# An antibody Fv against a frog cystatin domain

We start with an antibody Fv that sits across a helix and a neighbouring loop region of its target, a cystatin domain-containing protein from Hyloidea. Computation supplies every structure here and every verdict on whether binding rises, falls or holds; nothing is measured.

The target: MAGTTNEQAGEPIPHRLGGFGDEKPATEEIQEIVDSVKYDFLKQSGANATKFVALYYQSQVVAGTNYRIKVDIGGDCYCLEIFVPLPYTGNKPELTSYKKKETCKDVCHS

The starting design: VH: QVQLVQSGAEVKKPGASVKVSCKASGYTFTLKNYNWVRQAPGQGLEWIGVISPFQDAPWLDQKFKDRVTITVDKSTSTAYMELSSLRSEDTAVYYCARSPMFSGYLDYWGQGTLVTVSS VL: EIVLTQSPATLSLSPGERATLSCRASESLDSIGGSELNWFQQKPGQPPKLLIHAASTLASGVPSRFSGSGSGTDFTLTISSLEPEDFAVYFCQQTSKGPTTFGGGTKVEIK

Structure prediction before any mutation:
Amino acid sequence: MAGTTNEQAGEPIPHRLGGFGDEKPATEEIQEIVDSVKYDFLKQSGANATKFVALYYQSQVVAGTNYRIKVDIGGDCYCLEIFVPLPYTGNKPELTSYKKKETCKDVCHS
Amino acid sequence: QVQLVQSGAEVKKPGASVKVSCKASGYTFTLKNYNWVRQAPGQGLEWIGVISPFQDAPWLDQKFKDRVTITVDKSTSTAYMELSSLRSEDTAVYYCARSPMFSGYLDYWGQGTLVTVSS
Amino acid sequence: EIVLTQSPATLSLSPGERATLSCRASESLDSIGGSELNWFQQKPGQPPKLLIHAASTLASGVPSRFSGSGSGTDFTLTISSLEPEDFAVYFCQQTSKGPTTFGGGTKVEIK
Repeated sequence: MAGTTNEQAGEPIPHRLGGFGDEKPATEEIQEIVDSVKYDFLKQSGANATKFVALYYQSQVVAGTNYRIKVDIGGDCYCLEIFVPLPYTGNKPELTSYKKKETCKDVCHS
Repeated sequence: QVQLVQSGAEVKKPGASVKVSCKASGYTFTLKNYNWVRQAPGQGLEWIGVISPFQDAPWLDQKFKDRVTITVDKSTSTAYMELSSLRSEDTAVYYCARSPMFSGYLDYWGQGTLVTVSS
Repeated sequence: EIVLTQSPATLSLSPGERATLSCRASESLDSIGGSELNWFQQKPGQPPKLLIHAASTLASGVPSRFSGSGSGTDFTLTISSLEPEDFAVYFCQQTSKGPTTFGGGTKVEIK
């Protein structure tokens, strides 16, 4: 239930927060999110990536958005958890966790 | 070529509203954010707010929250700002300016739209 | 909100001279993402033009005579040798902490 926020004027548009939504194919915007944390991921994980391509994602609206993004790094897949703050805070997306997967078939659940 | 082309100058009476458009071209619209900044004659720059087309999420400076609405139309690659309850002190050039998805620096600016509010 | 104070208000110089413009923030702009302090040039009747972002990163197409430096609360824009087209007003902007804010400007004028 994304869309309108309270920053324009008037009441916030609160939405019912469930878990993460359905898995969707990655978009150019999702690729931008993973690219923004690529350096942090490689430094923290020690992984050797020959590519860094987002495949699928799930999202959860909070004050900002939590993403679970399935990323193909060449030979291995990882599930990255990334927090994307509201665009006006000056804060960049934050890699909050990652988990290696043997195949790209598994859904990114916690 | 990155371009931001704004709608033309407006002359308004106090109490009216004005809606300024900003048409983007030369890049993928949804990969950038769109800021509105105004400049009264002879004055400095004043940030009004920003919108992310990707998140469909506007953010406004508190002093404008009751009078400004910022929107986007992804199908036409156009950002809009509407300012209501106009006063004479709202006379200014209104700029749209784009920023990266995750940074706030304003790398390309529209040509500006003069809004004159006079009784 | 963060206040940016630019000095001097006016800088009177000749072509070929070095210009040094100061921007001071009311609180540190250092953050996890670094110092998000940007510089713009504005000529009469024109929109601002980005020169520098992230304190020291030169924007695309901007001549190398422009440079930025600084961290924390103190930032500097330097023009190593003024060209005739460099006489304009210069603004700093912080994007480290919302809401983003601008300095009051420094006018660089001839003579």

Numbering runs sequentially along each chain. HC and LC mark the binder's heavy and light chains; residues without a prefix are the target's.

On the helix, HC Thr30 hydrogen-bonds to Glu29, while HC Leu31, HC Phe54, HC Met101 and HC Phe102 cover the face running from Glu28 to Ser36. Nearby, HC Val50, HC Ser52 and HC Trp59 rest against the Leu86–Tyr88 stretch, and LC Glu36 forms a salt bridge with Lys92. This is our first incumbent, the design to beat.

## 1. HC 50 and 101

Incorporating HC Val50→Trp/HC Met101→His will, by prediction, sharply reduce affinity. The valine lies against Tyr88, and the methionine against Glu29 and Glu32. The variant has no reliable pose, so crowding by the new rings is only a guess.

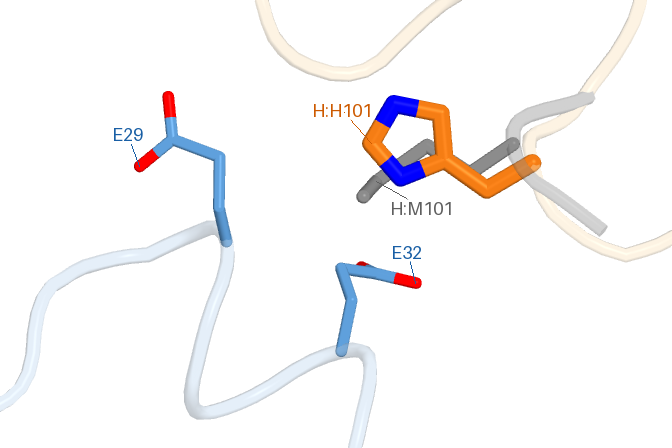
HC Met101→His beside target Glu29 and Glu32, with the variant laid onto the earlier pose, the old side chain gray, the new one orange and the target's residues blue. The close-ups each come from a single predicted structure, whose polar contacts are dashed; the text goes by what most predictions agree on, which may be fewer bonds.

## 2. HC 50 and 59, LC 34 and 36

There is reason to expect that HC Val50→Pro/HC Trp59→Phe/LC Gly34→Asn/LC Glu36→Gln makes binding stronger. The pose shifts, and the proline touches Pro87 as well as Tyr88. The phenylalanine only grazes Tyr88, LC 34 still makes no steady contact, and the Lys92 salt bridge disappears, as do contacts from HC Ser52 to Pro87 and HC Phe102 to Ser36.

However, LC Gly98 gains a backbone-to-backbone hydrogen bond with Thr89. Better seating around Tyr88 may outweigh the losses, though no single substitution can take the credit. This becomes the incumbent.

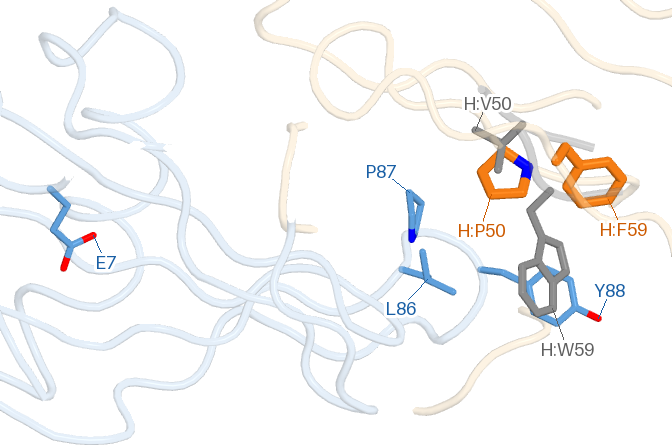
HC Val50→Pro/HC Trp59→Phe with target Glu7, Leu86, Pro87 and Tyr88.

## 3. HC 103 and LC 100

For this binder, HC Ser103→Asp/LC Thr100→Ser is predicted to help binding. Neither old residue touches the target steadily, nor does the new serine. The aspartate, though, gives the positively charged Lys92 a salt-bridge partner again, and HC Phe102 regains Ser36. The charge pair is the likeliest explanation, and we carry both substitutions forward.

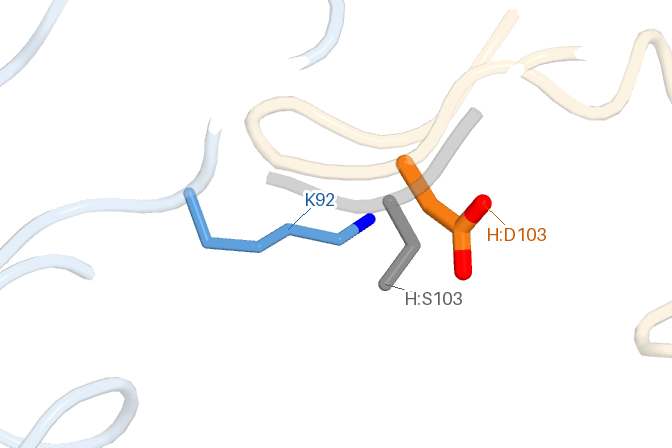
HC Ser103→Asp with target Lys92.

## 4. HC 32 and 54

With HC Lys32→Arg/HC Phe54→Leu in place, predicted binding rises. HC 32 has no steady contact either way. The leucine keeps Glu29 and Ile33 but gives up the ring's contacts with Ile30 and Tyr67.

Next door, HC Gln55 leaves Pro87 to hydrogen-bond with Thr65 and the Val84 backbone, and HC Ser52 returns to Pro87. Perhaps the smaller side chain lets this loop settle. We have a new incumbent.

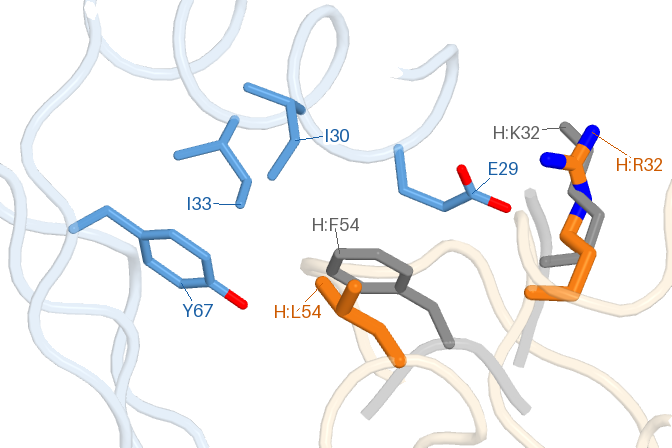
HC Phe54→Leu/HC Lys32→Arg with target Glu29, Ile30, Ile33 and Tyr67.

## 5. HC 50 and 101, LC 36 and 99

Relative to the incumbent, HC Pro50→Val/HC Met101→Arg/LC Gln36→Glu/LC Pro99→Arg seems, in the model, to strongly disfavor complex formation. Replacing the prolines removes their contacts with Tyr88, and HC Arg101 merely brushes Glu32. As the pose shifts, HC Trp47 loses Tyr88 and HC Thr30 loses Glu29. New salt bridges, from LC Glu36 to Lys92 and HC Arg32 to Glu32, apparently cannot compensate.

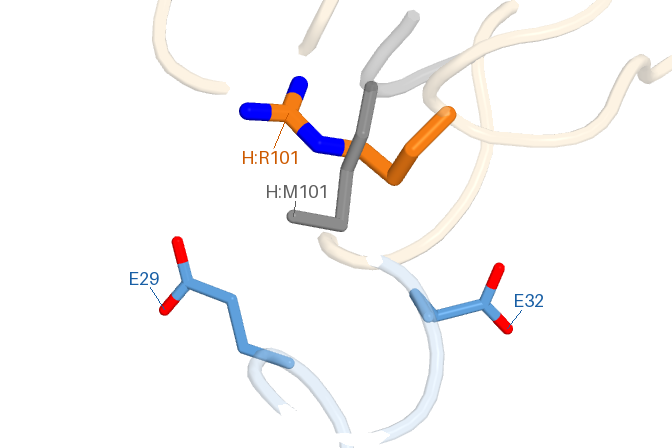
HC Met101→Arg with target Glu29 and Glu32.

## 6. HC 33, 52 and 102, LC 36

Incorporating HC Asn33→Ala/HC Ser52→Val/HC Phe102→Asn/LC Gln36→Leu is predicted to cut affinity steeply. No dependable pose emerges. In the incumbent, HC Phe102 spans Glu32, Ile33, Ser36 and Pro93, which a small polar side chain would struggle to cover. It is the main suspect, although HC Ser52 also touches Pro87.

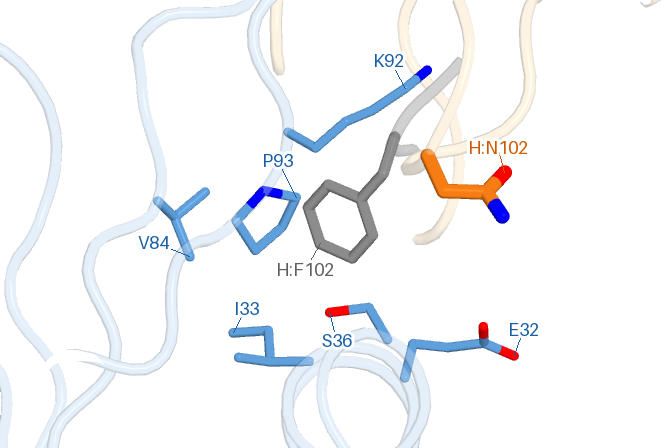
HC Phe102→Asn, laid onto the earlier pose, with target Glu32, Ile33, Ser36, Val84, Lys92 and Pro93.

## 7. HC 59 and LC 98

We have reason to expect that HC Phe59→Met/LC Gly98→Val makes binding much weaker. Both new side chains touch Tyr88, and the methionine adds Leu86. But the backbone bond to Thr89 goes, and HC Pro50 loses Pro87. Glycine may permit a close backbone approach that added packing cannot replace.

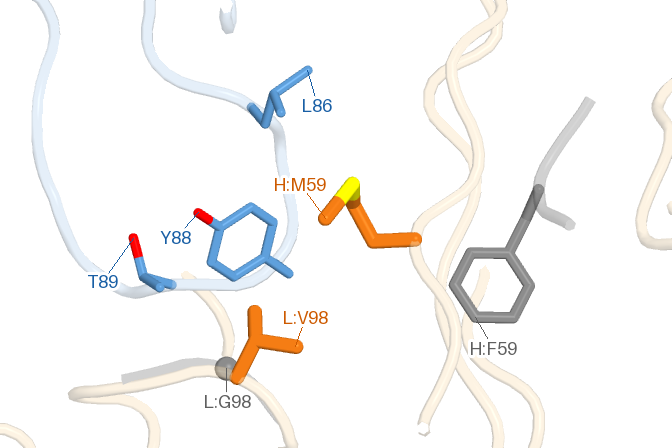
LC Gly98→Val/HC Phe59→Met with target Leu86, Tyr88 and Thr89, the old binder laid onto the new pose.

## 8. HC 59 and LC 99

For this binder, HC Phe59→Trp/LC Pro99→Arg is expected to hinder binding badly. Both original residues lie against Tyr88. In the shifted pose, the tryptophan only skims it and Gly10, the arginine meets Gln8 instead, and HC Leu54 loses Ile33. Loosening the hold on Tyr88 may unsettle the wider interface.

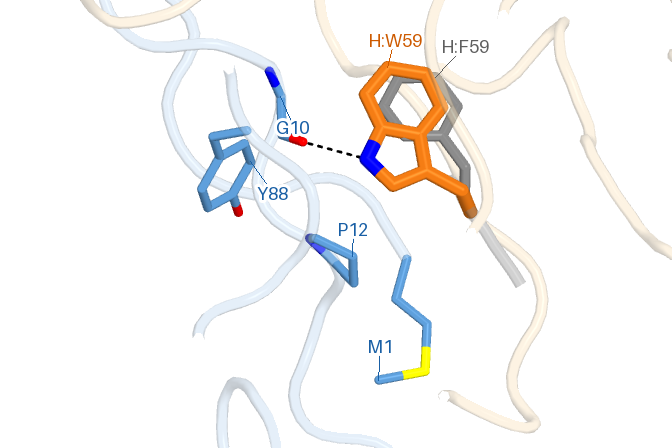
HC Phe59→Trp with target Met1, Gly10, Pro12 and Tyr88, the old binder laid onto the new pose.

## 9. HC 30, 31, 54 and 102

With HC Thr30→Arg/HC Leu31→Phe/HC Leu54→Ile/HC Phe102→Met in place, modelled binding falls a long way. All four positions face the helix, and the first three all touch Glu29. Without a trustworthy pose, we cannot tell which substitution matters.

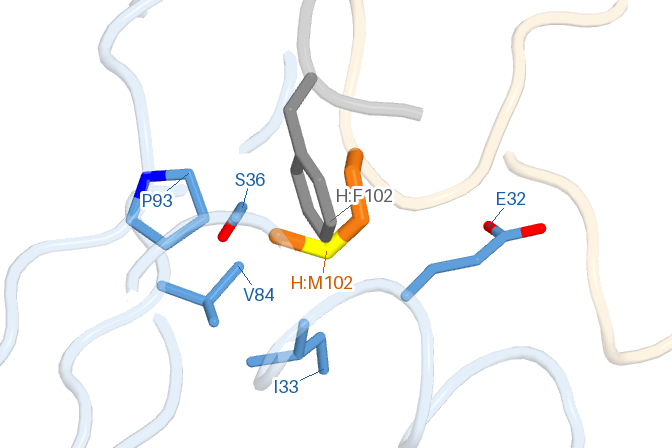
HC Phe102→Met with target Glu32, Ile33, Ser36, Val84 and Pro93.

## 10. LC 97 and 99

Against the incumbent, LC Lys97→Ser/LC Pro99→Arg appears, by computation, to disfavor the complex heavily. The serine grazes Thr89 just as the lysine does, but the arginine abandons Tyr88. Farther off, HC Gln55 loses both hydrogen bonds and HC Met101 loses Glu29. Suspicion falls on removing the proline, whose rigid ring suits an aromatic partner.

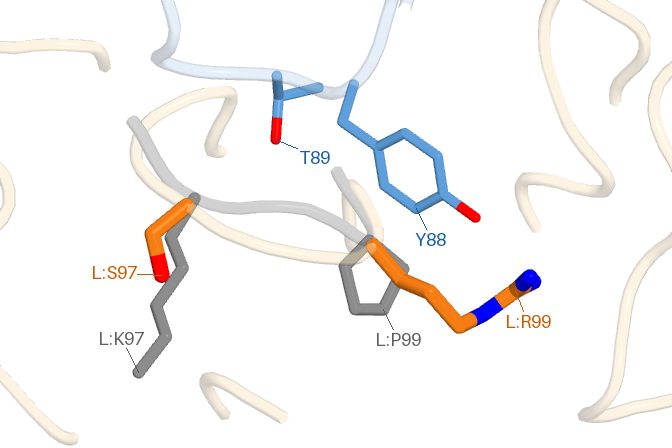
LC Lys97→Ser/LC Pro99→Arg with target Tyr88 and Thr89.

## 11. HC 55 and 102

Incorporating HC Gln55→Lys/HC Phe102→Trp should greatly reduce predicted affinity. The model finds no convincing pose. Lysine cannot both donate and accept hydrogen bonds as the glutamine amide can near Thr65 and Val84, and tryptophan may be too bulky beside Ile33. Either could be responsible.

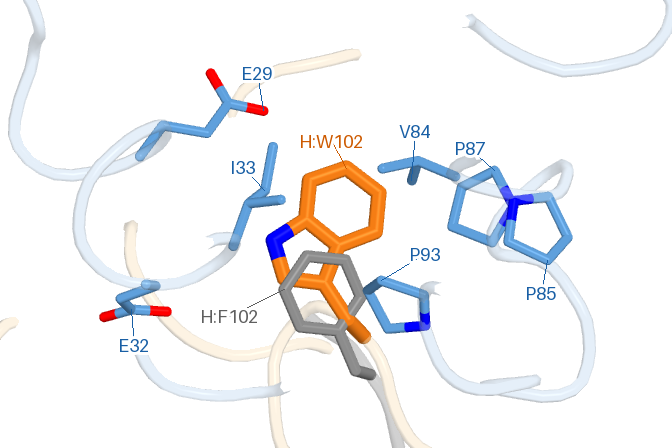
HC Phe102→Trp with target Glu29, Glu32, Ile33, Val84, Pro85, Pro87 and Pro93.

## 12. HC 50 and LC 97

There are grounds to expect that HC Pro50→Gly/LC Lys97→Arg makes binding far weaker. Glycine drops the contacts with Pro87 and Tyr88, and the arginine only brushes Tyr88 and Thr89. The pose moves, gaining a backbone bond from LC Thr95 to Gly90 but losing the bonds to the Val84 and Thr89 backbones. The proline may help hold these in register.

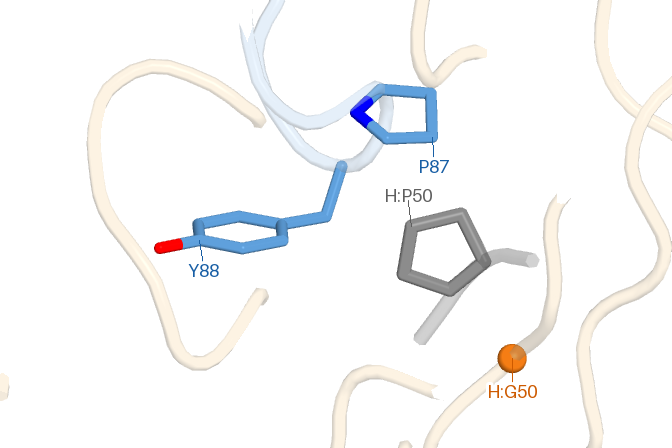
HC Pro50→Gly with target Pro87 and Tyr88.

## 13. HC 59 and LC 98

In this binder, HC Phe59→Glu/LC Gly98→Arg is computed to hinder binding severely. Charged groups replace a ring lying against Tyr88 and a glycine bonded to Thr89. Such close quarters plausibly suit neither, but there is no reliable pose to check.

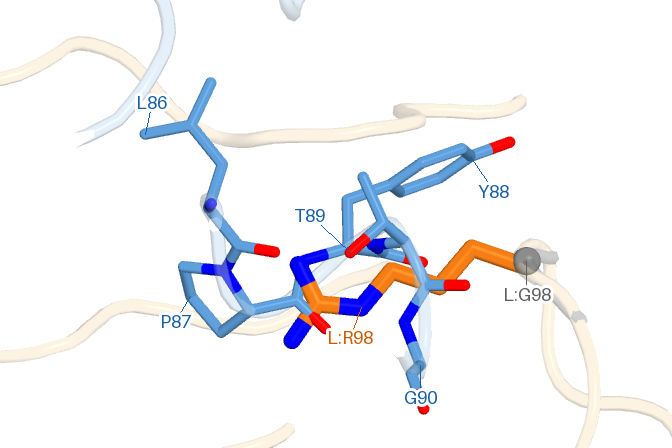
LC Gly98→Arg, laid onto the earlier pose, with target Leu86, Pro87, Tyr88, Thr89 and Gly90.

## 14. HC 50 and LC 98

With HC Pro50→Phe/LC Gly98→Tyr in place, predicted binding drops sharply. The phenylalanine keeps Pro87 but loses Tyr88, and the tyrosine rests on Gly90 with no bond to Thr89. The binder shifts, separating HC Trp47 from Tyr88 and HC Gln55 from Thr65. Two large rings probably overfill this region.

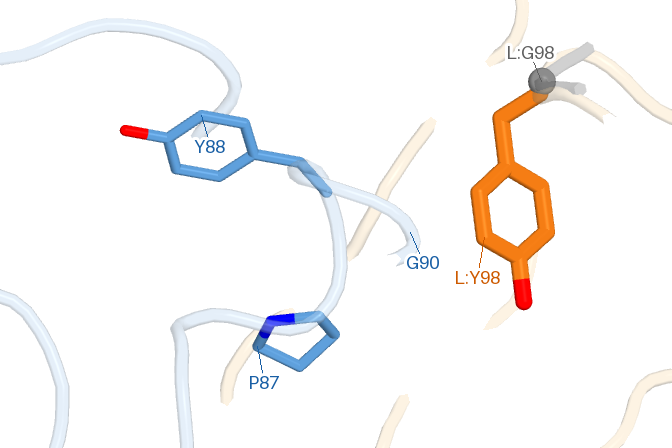
LC Gly98→Tyr with target Pro87, Tyr88 and Gly90, the old binder laid onto the new pose.

## 15. HC 52 and 102, LC 36 and 95

Compared with the incumbent, HC Ser52→Met/HC Phe102→Trp/LC Gln36→Lys/LC Thr95→His seems, in the prediction, to strongly disfavor the complex. No credible pose results. Side chains grow beside Pro87, Ile33 and Gly90, and a positive charge arrives near Lys92. Crowding or repulsion could explain it.

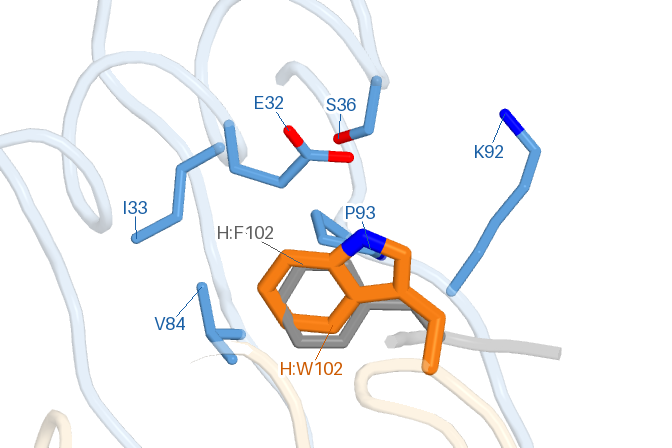
HC Phe102→Trp with target Glu32, Ile33, Ser36, Val84, Lys92 and Pro93.

## 16. HC 55 and LC 98

Incorporating HC Gln55→Asn/LC Gly98→Tyr will, the model suggests, reduce affinity substantially. Asparagine, one carbon shorter, lies against Pro87 and apparently cannot reach Thr65 or Val84. The tyrosine again trades the Thr89 bond for contact with Gly90. In the shifted pose, HC Thr30 loses Glu29 and HC Trp47 loses Tyr88, although HC Arg32 pairs with Glu32.

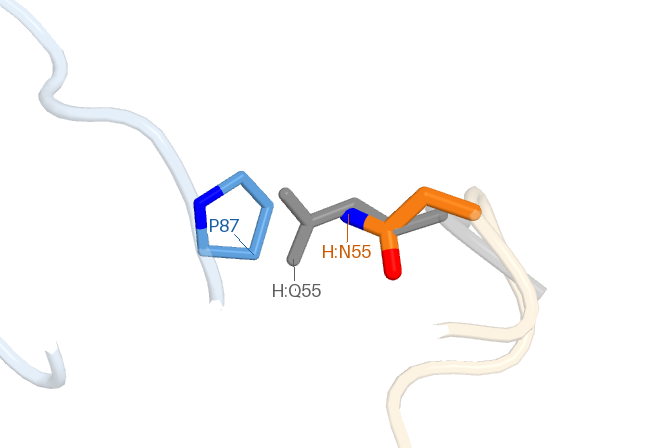
HC Gln55→Asn with target Pro87, the old binder laid onto the new pose.

## What this target wants

The best design is variant 4, which also carries the substitutions of variants 2 and 3. It is predicted to bind far better than the start, with a confidently modelled interface.

Its sequence: VH: QVQLVQSGAEVKKPGASVKVSCKASGYTFTLRNYNWVRQAPGQGLEWIGPISPLQDAPFLDQKFKDRVTITVDKSTSTAYMELSSLRSEDTAVYYCARSPMFDGYLDYWGQGTLVTVSS VL: EIVLTQSPATLSLSPGERATLSCRASESLDSIGNSQLNWFQQKPGQPPKLLIHAASTLASGVPSRFSGSGSGTDFTLTISSLEPEDFAVYFCQQTSKGPSTFGGGTKVEIK

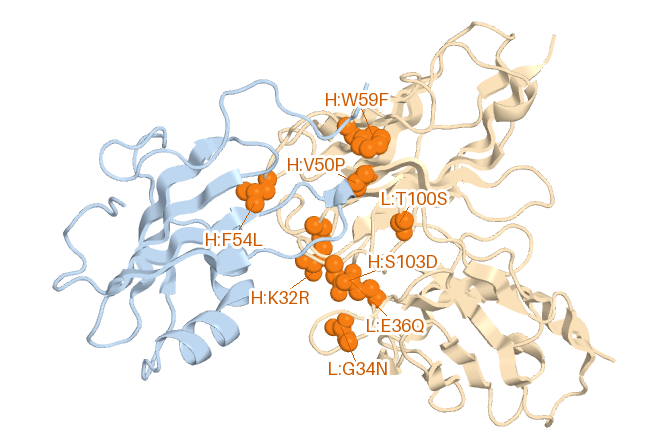
The final complex, with the target pale blue, the binder pale orange and side chains that differ from the start as orange spheres.

The predictions favor a snug nonpolar cradle for Pro87 and Tyr88: prolines at HC 50 and LC 99, aromatics at HC Trp47 and HC Phe59, and a small HC Ser52. Beside it, glycine at LC 98 goes with the backbone bond to Thr89.

The helix, though acidic, is met mostly by hydrophobic side chains, HC Leu31, HC Leu54, HC Met101 and HC Phe102, with HC Thr30 hydrogen-bonding to Glu29. The other polar anchors are a glutamine at HC 55, long enough to reach Thr65 and Val84, and an aspartate at HC 103 for Lys92.

The predictions argue against bulky rings or glycine at HC 50, side chains at LC 98, arginine at LC 99, and replacing HC Gln55, HC Phe59, HC Met101 or HC Phe102. Since substitutions always come in groups, each preference is an inference. Together, they favor preserving the fit around Tyr88 over adding bulk or salt bridges at its expense.